How can one binder satisfy a site that mixes greasy side chains and exposed backbone with charges of both signs? That is the problem a nanobody faces on a probable nicotinate-nucleotide adenylyltransferase from Clostridia. All structures and binding effects here are computed rather than measured.

Target sequence: MRLGIYGGTFSPPHSGHVNAARSFAEAMRLDKLLIIPTFIPPHKEFREEASCEERLEMCRLAFRDIPVAEVSDIEIKRGGKSYTYETLEELSKSGDDLYFLIGTDMLLSFDRWKNPERILDLCTLCYVRRESDRELNGEIAAKISEYREKYGREPQKIDHTVTEISSSEIRRLLTNDSDCASVLPSEVLGYIKKRGLYK

Starting nanobody: QVQLVESGGGLVQPRGSLRLSCAASGFEIKYFEASWYRQAPGKEREMVSTISKRGNKTNYSDSVKGRFTISRDNAKNTVYLHMNSLKPEDTAVYYCNAENPLSRPWGQGTQVTVSS

Modelled complex:
């Protein structure tokens, strides 16, 4: 089975995440796509912007129109510090062909992750541009070449329309009661308003 | 492994200035949006300022606009908050954060106290 993995904070998940996930599933002909929100421990001095359970629910709403997508609480259930290679090792036990999607921002720092060689052994690493940033094209090409030379594996580009949006910008818009309908799935926005998130 | 450490806080007189630093280790902060937040005693955390990964887009809360400036020095893996014209209501613990999509790390904070 061709199993995709898309991890993130998803606070909130937005149209850019959904577009990336859809393009990933189509390009890699995925049979299943796991959306894996990260565990974020409560900060003892801050009220959480959105709980782990709220982020899981927002992801279920955001990705509902991608037929192969399923939200997994594997990292949230594990709790504590969670490394990507541990999640991939657990998922690899099924014998499925694993495809792991990250943004270019994470691709550029991938060699600083815990056990990057192990991650590349366990899966096909895929990447997507989630914003227009022509200044990074040279760095991306250099990192792709470095990973090919160092690890014998070339990350695969997922082509899609770049959407210039970030969760932090969306949270600022929500704090100011600004219109977010063009950047959030309508059911996610409805859930945010119902729960009073990001005020 | 991923860590942010704030520094540069202290006691300052009204209308004084401070520069806060946020040093990243375990990742390259230049690839992520960075933010400063603050929390005064008995109050909820509030956003102070944000800076895009390229540094070409900044945002400020209304309470600090015109007085505070966020900047980044990507060669030093560091984000700054330059605070001018400080007021007693700026007294808070200041935290930096990065929008690393897998973790969103926070620092432990640095205290800024503006005498009344």
């Amino acid at each position: 089975m061709r199993l995709g993995i898309y991890g993130g904070t998803f606070s909130p998940p937005h149209s850019g995440h959904v577009n990336a996930a859809r393009s990933f599933a189509e390009a890699m002909r995925l049979d299943k796509l796991l959306i894996i929100p990260t565990f974020i421990p409560p900060h003892k001095e801050f009220r959480e912007e959105a709980s782990c359970e709220e982020r899981l629910e927002m992801c279920r709403l955001a990705f509902r129109d991608i037929p192969v997508a399923e939200v997994s609480d594997i990292e949230i259930k594990r709790g504590g510090k969670s490394y990507t290679y541990e999640t991939l090792e657990e998922l690899s036990k099924s014998g499925d062909d694993l495809y792991f999607l990250i943004g270019t921002d994470m691709l550029l720092s991938f060699d600083r992750w815990k056990n990057p060689e192990r991650i590349l052994d366990l899966c096909t690493l895929c990447y997507v541009r989630r914003e227009s940033d022509r200044e990074l094209n040279g760095e991306i090409a250099a990192k792709i070449s470095e990973y090919r030379e160092k690890y014998g594996r070339e990350p695969q580009k997922i082509d899609h329309t770049v959407t210039e949006i970030s969760s932090s910008e969306i949270r600022r818009l929500l704090t100011n009661d600004s219109d977010c309908a063009s950047v959030l799935p309508s059911e996610v926005l409805g859930y945010i308003k119902k729960r009073g998130l990001y005020k | 492994q991923v860590q942010l450490v704030e520094s540069g806080g202290g006691l300052v007189q009204p209308r004084g200035s401070l520069r806060l630093s946020c040093a990243a280790s375990g990742f390259e902060i230049k690839y992520f949006e960075a933010s400063w937040y603050r929390q005064a005693p008995g109050k909820e955390r509030e956003m102070v300022s944000t800076i895009s990964k390229r540094g070409n887009k900044t945002n400020y809360s209304d309470s600090v606009k015109g007085r505070f400036t966020i900047s980044r020095d990507n060669a030093k893996n560091t984000v700054y908050l330059h605070m001018n014209s400080l007021k007693p209501e700026d007294t808070a613990v200041y935290y930096c954060n990065a929008e690393n999509p897998l973790s969103r790390p926070w620092g432990q904070g640095t205290q800024v106290t503006v005498s009344s």

Numbering is sequential along each chain, not by an antibody scheme. Mutations are always in the binder, and each trial is compared with the baseline, the best design so far.

## Trial 1

Problem: Binder Thr50 packs on target Arg172, and Arg54 forms a salt bridge with target Asp133. Would a T50L, R54S variant bind better or worse?

Solution: Worse, by prediction, with no reliable placement on the target. Losing the charge pair may contribute, but the two mutations cannot be separated.

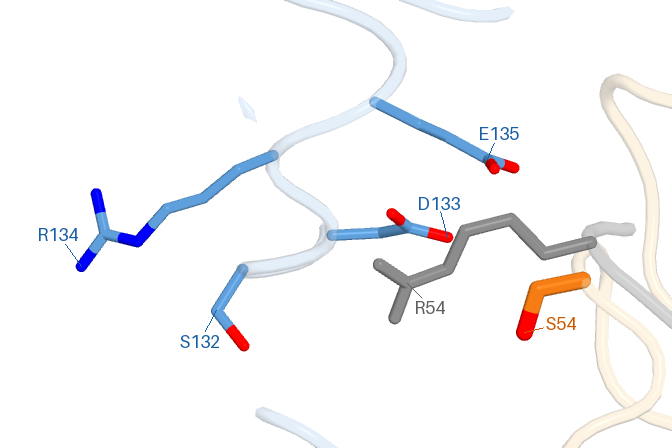
R54S near target Asp133 and Glu135, with the old side chain gray, the new orange and target residues blue. Dashes in these pictures mark polar contacts in a single prediction; some don't hold up in repeat predictions, and the text doesn't count them.

## Trial 2

Problem: Binder Tyr31 rests on target Asp105 and Leu108 and hydrogen-bonds to Glu139. Binder Leu102 packs on target Gly7, Met106 and Trp113. Are Y31N and L102Q worth keeping?

Solution: No, predicted binding declines and the pose is uncertain. Polar amides probably suit these partly greasy surroundings poorly.

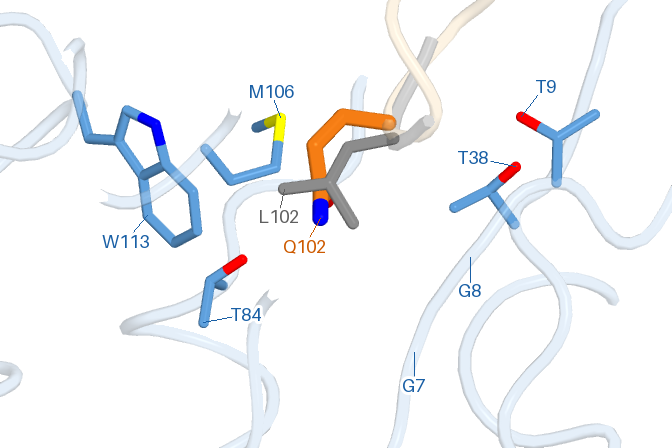
L102Q among target Gly7, Met106 and Trp113.

## Trial 3

Problem: Binder Phe27 grazes target Arg112, while Glu33 hydrogen-bonds to target Ser168 and pairs with Arg172. Would F27V and E33F make the binder better?

Solution: Probably not; it looks worse in the prediction, without a dependable pose. Phenylalanine can replace neither of the glutamate's polar bonds, a plausible cost.

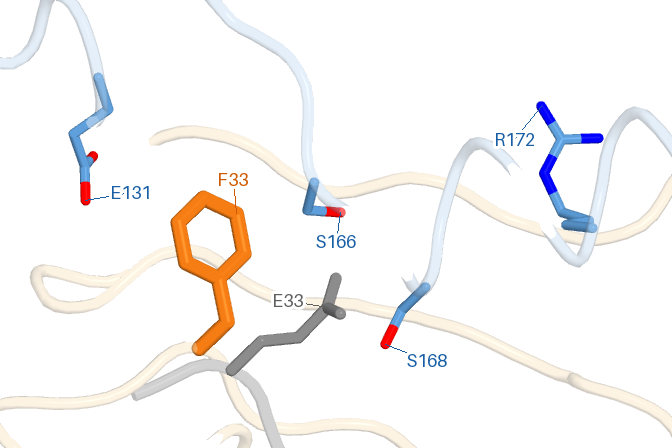
E33F near target Ser168 and Arg172.

## Trial 4

Problem: Binder Lys53 pairs with target Glu131, and Ser103 brushes target Thr9. Is binding preserved with K53R and S103T?

Solution: Preserved and improved, by prediction, so both enter the baseline. Arg53 hydrogen-bonds to target Ser132 and pairs with Asp133, despite the like charge of Arg130 nearby. Thr103 makes no lasting contact. Binder Glu33 gains a hydrogen bond to target Ser166 but loses its Arg172 bridge. Arginine's broad, multi-donor tip may help, though neither mutation is tested alone.

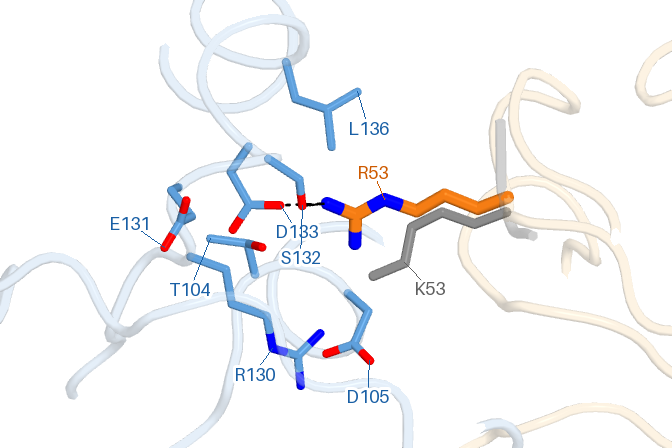
K53R near target Arg130, Glu131, Ser132 and Asp133.

## Trial 5

Problem: Binder Phe27 skims target Arg112. Binder Tyr31 packs on target Asp105, Leu108 and Glu139, hydrogen-bonding to the last. Would F27Y with Y31M lose grip?

Solution: Yes, the modelled grip loosens sharply, and no convincing pose emerges. Flexible methionine may fit the patch poorly, or the new hydroxyl at 27 may interfere.

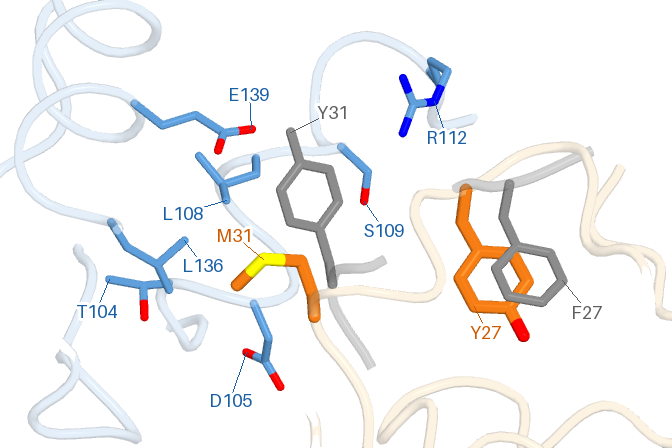
Y31M and F27Y with target Asp105, Leu108, Arg112 and Glu139.

## Trial 6

Problem: Binder Tyr31 covers that same patch, Arg54 now pairs with target Glu135, and Asn100 packs on target Met106. Would a Y31G, R54Q, N100D variant bind better or worse?

Solution: Far worse in the prediction, with no trustworthy pose. Glycine removes the packing side chain, which may matter, while two charge changes cloud the cause.

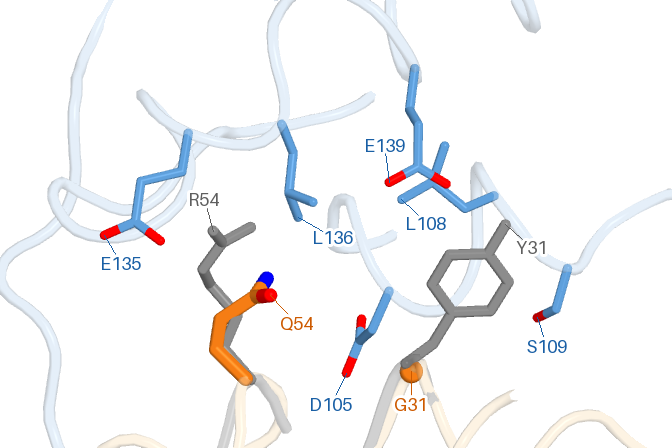
Y31G and R54Q, laid onto the earlier design's pose, near target Leu108, Glu135 and Glu139.

## Trial 7

Problem: Binder Tyr31 contacts target Asp105, Leu108 and Glu139. Binder Pro101 packs on target Met106 and shares a backbone hydrogen bond with Thr9. Are Y31L and P101L worth keeping?

Solution: Not especially; predicted binding barely changes, and the baseline stays. Leu31 packs on target Asp105, Leu108 and Ser109. Leu101 keeps proline's contacts and adds target Gly8, while binder Phe32 loses target Asp105 and Met106. Apparently neither the tyrosine's ring nor its hydrogen bond is indispensable.

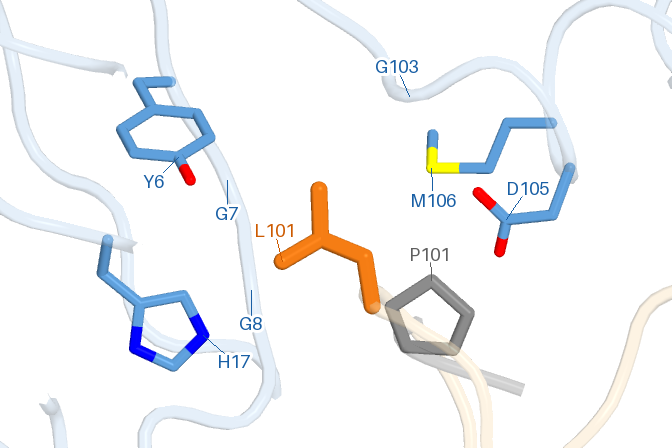
P101L beside target Gly8 and Met106.

## Trial 8

Problem: Binder Glu28 pairs with target Arg112, Arg53 bonds to target Ser132 and Asp133, and Asn100 touches target Met106. Would E28L, R53V and N100V improve the binder?

Solution: Probably not; it looks far worse in the model and lacks a reliable pose. Giving up two salt bridges for hydrocarbon side chains is a likely reason.

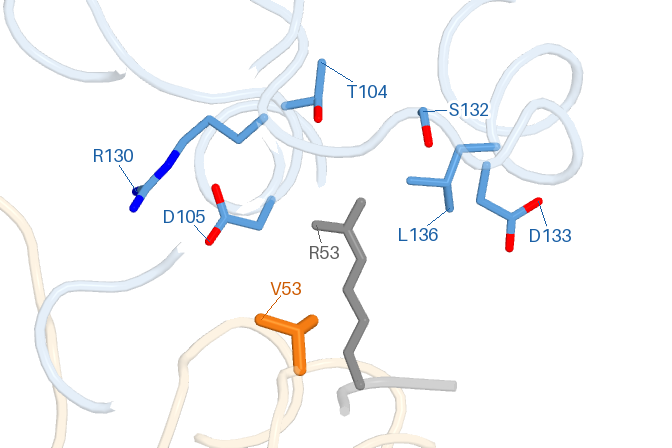
R53V near target Ser132 and Asp133.

## Trial 9

Problem: Binder Ser35 has no stable partner, and Arg53 engages target Ser132 and Asp133. Binder Arg104 pairs with target Glu49 close to Arg171. Is binding preserved with S35K, R53K and R104V?

Solution: No, predicted binding is greatly reduced and the placement uncertain. The starting design has a pose with Lys53, so suspicion falls more on the bulky new charge at 35 or the forfeited Glu49 bridge.

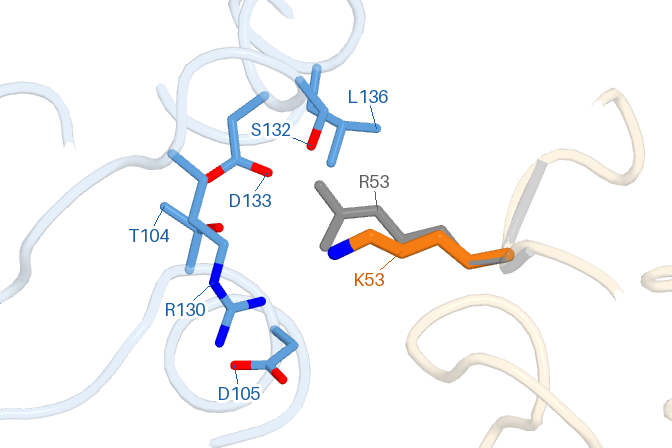
R53K, laid onto the earlier design's pose, near target Ser132 and Asp133.

## Trial 10

Problem: Binder Tyr31 packs around target Leu108 and hydrogen-bonds to Glu139. Binder Glu99 rests on target Ser168 and pairs with Arg171. Would Y31F with E99S lose grip?

Solution: Yes, the predicted grip loosens greatly, with no clear pose. Since Leu31 manages without a hydroxyl, losing the acid at 99 seems the likelier cause.

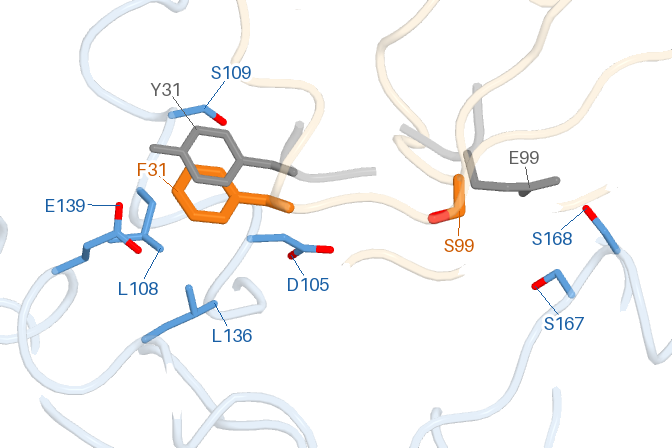
Y31F and E99S with target Leu108, Glu139 and Ser168.

## Trial 11

Problem: Binder Phe27 grazes target Arg112, Tyr31 lies on target Asp105, Leu108 and Glu139, and Arg53 bonds to target Ser132 and Asp133. Would an F27W, Y31Q, R53W variant bind better or worse?

Solution: Far worse, as modelled, and it cannot be placed with confidence. Tryptophan's bulk, reduced packing at 31 and the lost charge at 53 could each contribute.

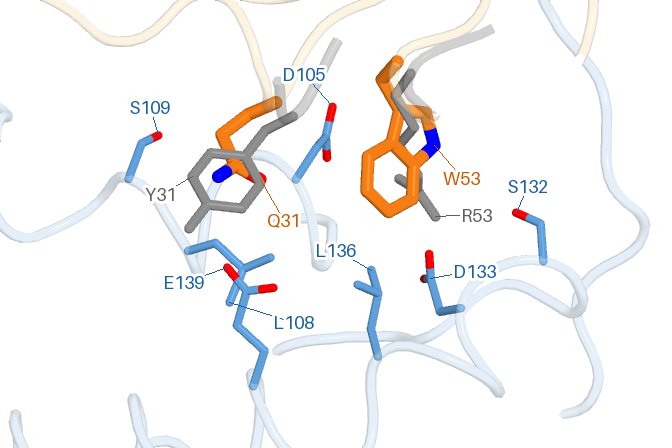
R53W and Y31Q near target Leu108, Asp133 and Glu139.

## Trial 12

Problem: Binder Arg54 pairs with target Glu135, while Glu99 touches target Ser168 and pairs with Arg171. Are R54I and E99N worth keeping?

Solution: No, predicted binding declines steeply, leaving no credible pose. As in trial 10, a neutral residue at 99 accompanies a large loss, hinting that Arg171 needs a countercharge.

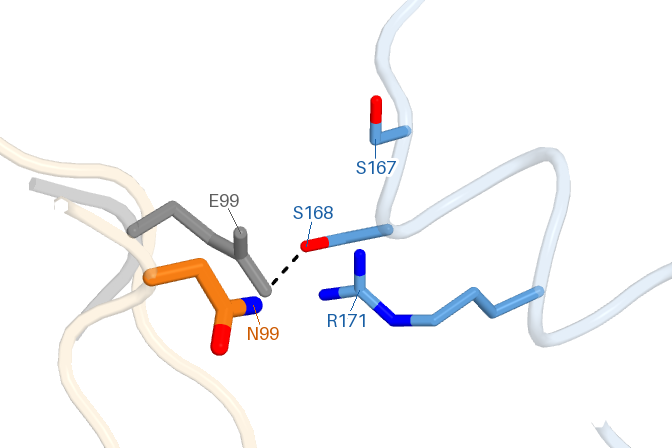
E99N near target Ser168 and Arg171.

## Trial 13

Problem: Binder Phe27 brushes target Arg112, Tyr31 occupies the target's Leu108 patch, and Asn59 packs on and hydrogen-bonds to target Arg172. Would F27W, Y31Q and N59I improve the binder?

Solution: Probably not; the prediction looks far worse, with the pose unresolved. Trial 11 shares F27W and Y31Q, casting suspicion on that pair, though isoleucine also cannot make asparagine's hydrogen bond.

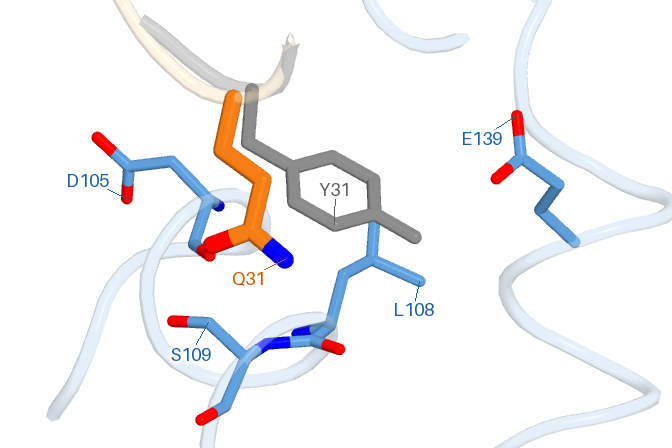
Y31Q, laid onto the earlier design's pose, near target Asp105, Leu108 and Glu139.

## Trial 14

Problem: Binder Arg54 packs and pairs with target Glu135. Binder Pro101 touches target Met106 and bonds to the Thr9 backbone. Is binding preserved with R54H and P101D?

Solution: The model has it preserved and improved, and both join the baseline. Asp101 keeps proline's contacts and adds a salt bridge to target Arg130, while His54 packs on target Leu136. Binder Tyr31 gains target Ser109 but loses Asp105 and its hydrogen bond to Glu139; binder Lys30 loses its Glu139 bridge. The new charge pair may outweigh these losses, though His54 could share the credit.

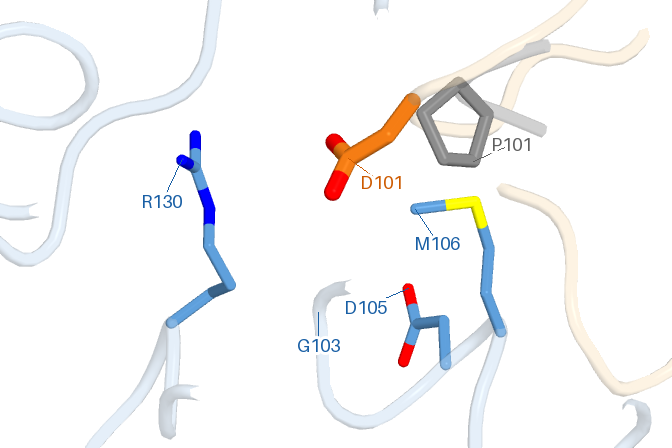
P101D near target Met106 and Arg130.

## Trial 15

Problem: Binder His54 packs on target Leu136, Glu99 pairs with target Arg171, and Arg104 with target Glu49. Would H54Y, E99D and R104N together lose grip?

Solution: Yes, the computed grip loosens greatly and the binder shifts. Tyr54 still touches target Leu136, Asp99 hydrogen-bonds to target Ser166 and Ser168, and Asn104 packs on target Thr9. Both salt bridges vanish, and binder Leu102 leaves target Met106; new contacts elsewhere do not compensate. Aspartate may be too short to reach Arg171.

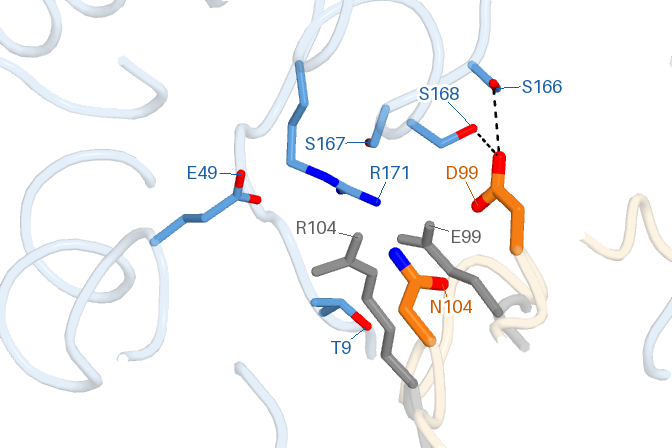
E99D and R104N with target Thr9, Glu49, Ser168 and Arg171.

## Trial 16

Problem: Binder Arg53 now pairs with target Asp105 and Glu131, and Asn100 grazes target Thr9. Binder Asp101 contacts target Thr9 and Met106 and pairs with Arg130. Would an R53K, N100K, D101N variant bind better or worse?

Solution: Far worse by prediction, with no reliable pose. Removing an acid and adding a lysine plausibly makes this loop too positive for the neighbourhood of Arg130.

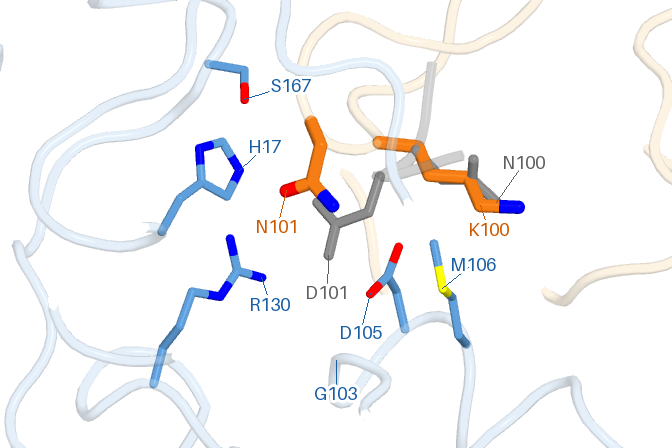
D101N and N100K near target Met106 and Arg130.

## Trial 17

Problem: Binder Asp101 holds target Thr9, Met106 and Arg130, while Thr103 just reaches target Thr9. Are D101P and T103S, both starting residues, worth restoring?

Solution: No, predicted binding declines sharply. Pro101 retains the Thr9 and Met106 contacts but cannot pair with Arg130, and Ser103 only grazes target Thr9 and Ile40. Binder Tyr31 and Phe32 recover earlier contacts, while Leu102 loses target Gly7. With His54 still present, this supports a role for the acid at 101, although T103S prevents a clean test.

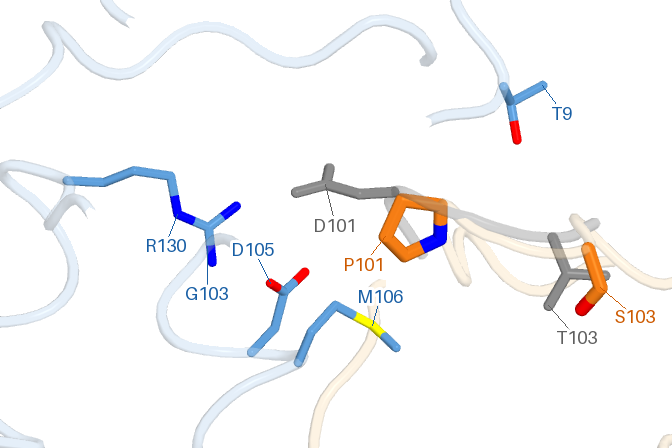
D101P and T103S with target Thr9, Met106 and Arg130.

## Trial 18

Problem: Binder Thr50 now lacks a consistent partner, and Asp101 holds target Thr9, Met106 and Arg130. Binder Leu102 packs on target Gly7, Thr38, Met106 and Trp113. Would T50S, D101E and L102F improve the binder?

Solution: Probably, yes; predicted binding improves, and all three are kept. Glu101 retains aspartate's contacts and hydrogen-bonds to the backbone of target Gly103, despite nearing Asp105. Phe102 packs on target Gly7, Gly8, Phe100, Met106 and Trp113, keeping a backbone hydrogen bond to Thr38. Ser50 hydrogen-bonds to target Arg172, and binder Lys57 gains a bridge to target Glu169. Longer reach and a fuller pocket may both help, but no mutation is isolated.

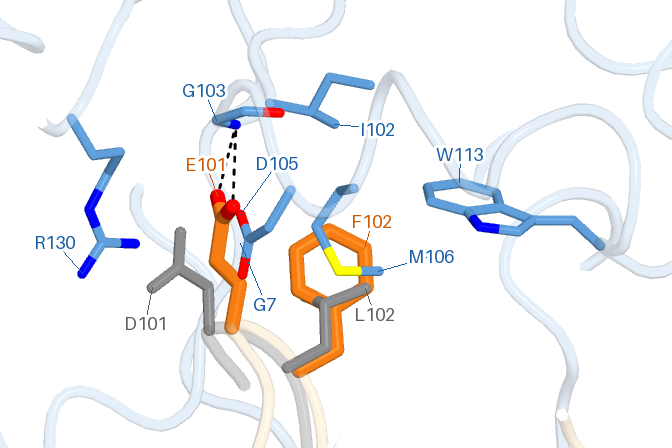
L102F and D101E among target Gly7, Gly103, Met106, Trp113 and Arg130.

## What the target asks of a binder

The best design is that of trial 18, carrying T50S, K53R, R54H, P101E, L102F and S103T. It is predicted to bind far better than the start, with moderate confidence in the modelled interface.

Final nanobody: QVQLVESGGGLVQPRGSLRLSCAASGFEIKYFEASWYRQAPGKEREMVSSISRHGNKTNYSDSVKGRFTISRDNAKNTVYLHMNSLKPEDTAVYYCNAENEFTRPWGQGTQVTVSS

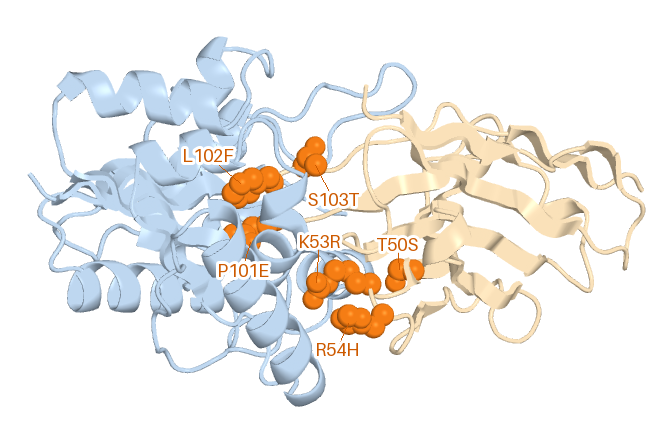
The final complex, target pale blue and binder pale orange, with side chains that differ from the start as orange spheres.

The predictions favor a CDR3 loop that combines packing with matched charges. Binder position 102 suits a large hydrophobic side chain against target Phe100, Met106 and Trp113. Position 101 suits an acid facing target Arg130, with its backbone bonded to Thr9. Binder Glu99 and Arg104 pair with target Arg171 and Glu49, respectively.

Around that core, the models favor tyrosine, or perhaps leucine, at 31 on target Leu108, arginine at 53 beside the target's acids, and histidine at 54 on target Leu136. Binder Glu28 meets target Arg112, while Glu33 and Ser50 meet target Arg172. Framework Arg45, Tyr95 and Trp106 cover target Phe46.

Because the mutations come in groups, the warnings are inferences. The predictions argue against neutralizing or shortening Glu99, removing the charge at 101 or 104, stripping position 53 of its positive charge, and putting a polar amide at 31 or 102.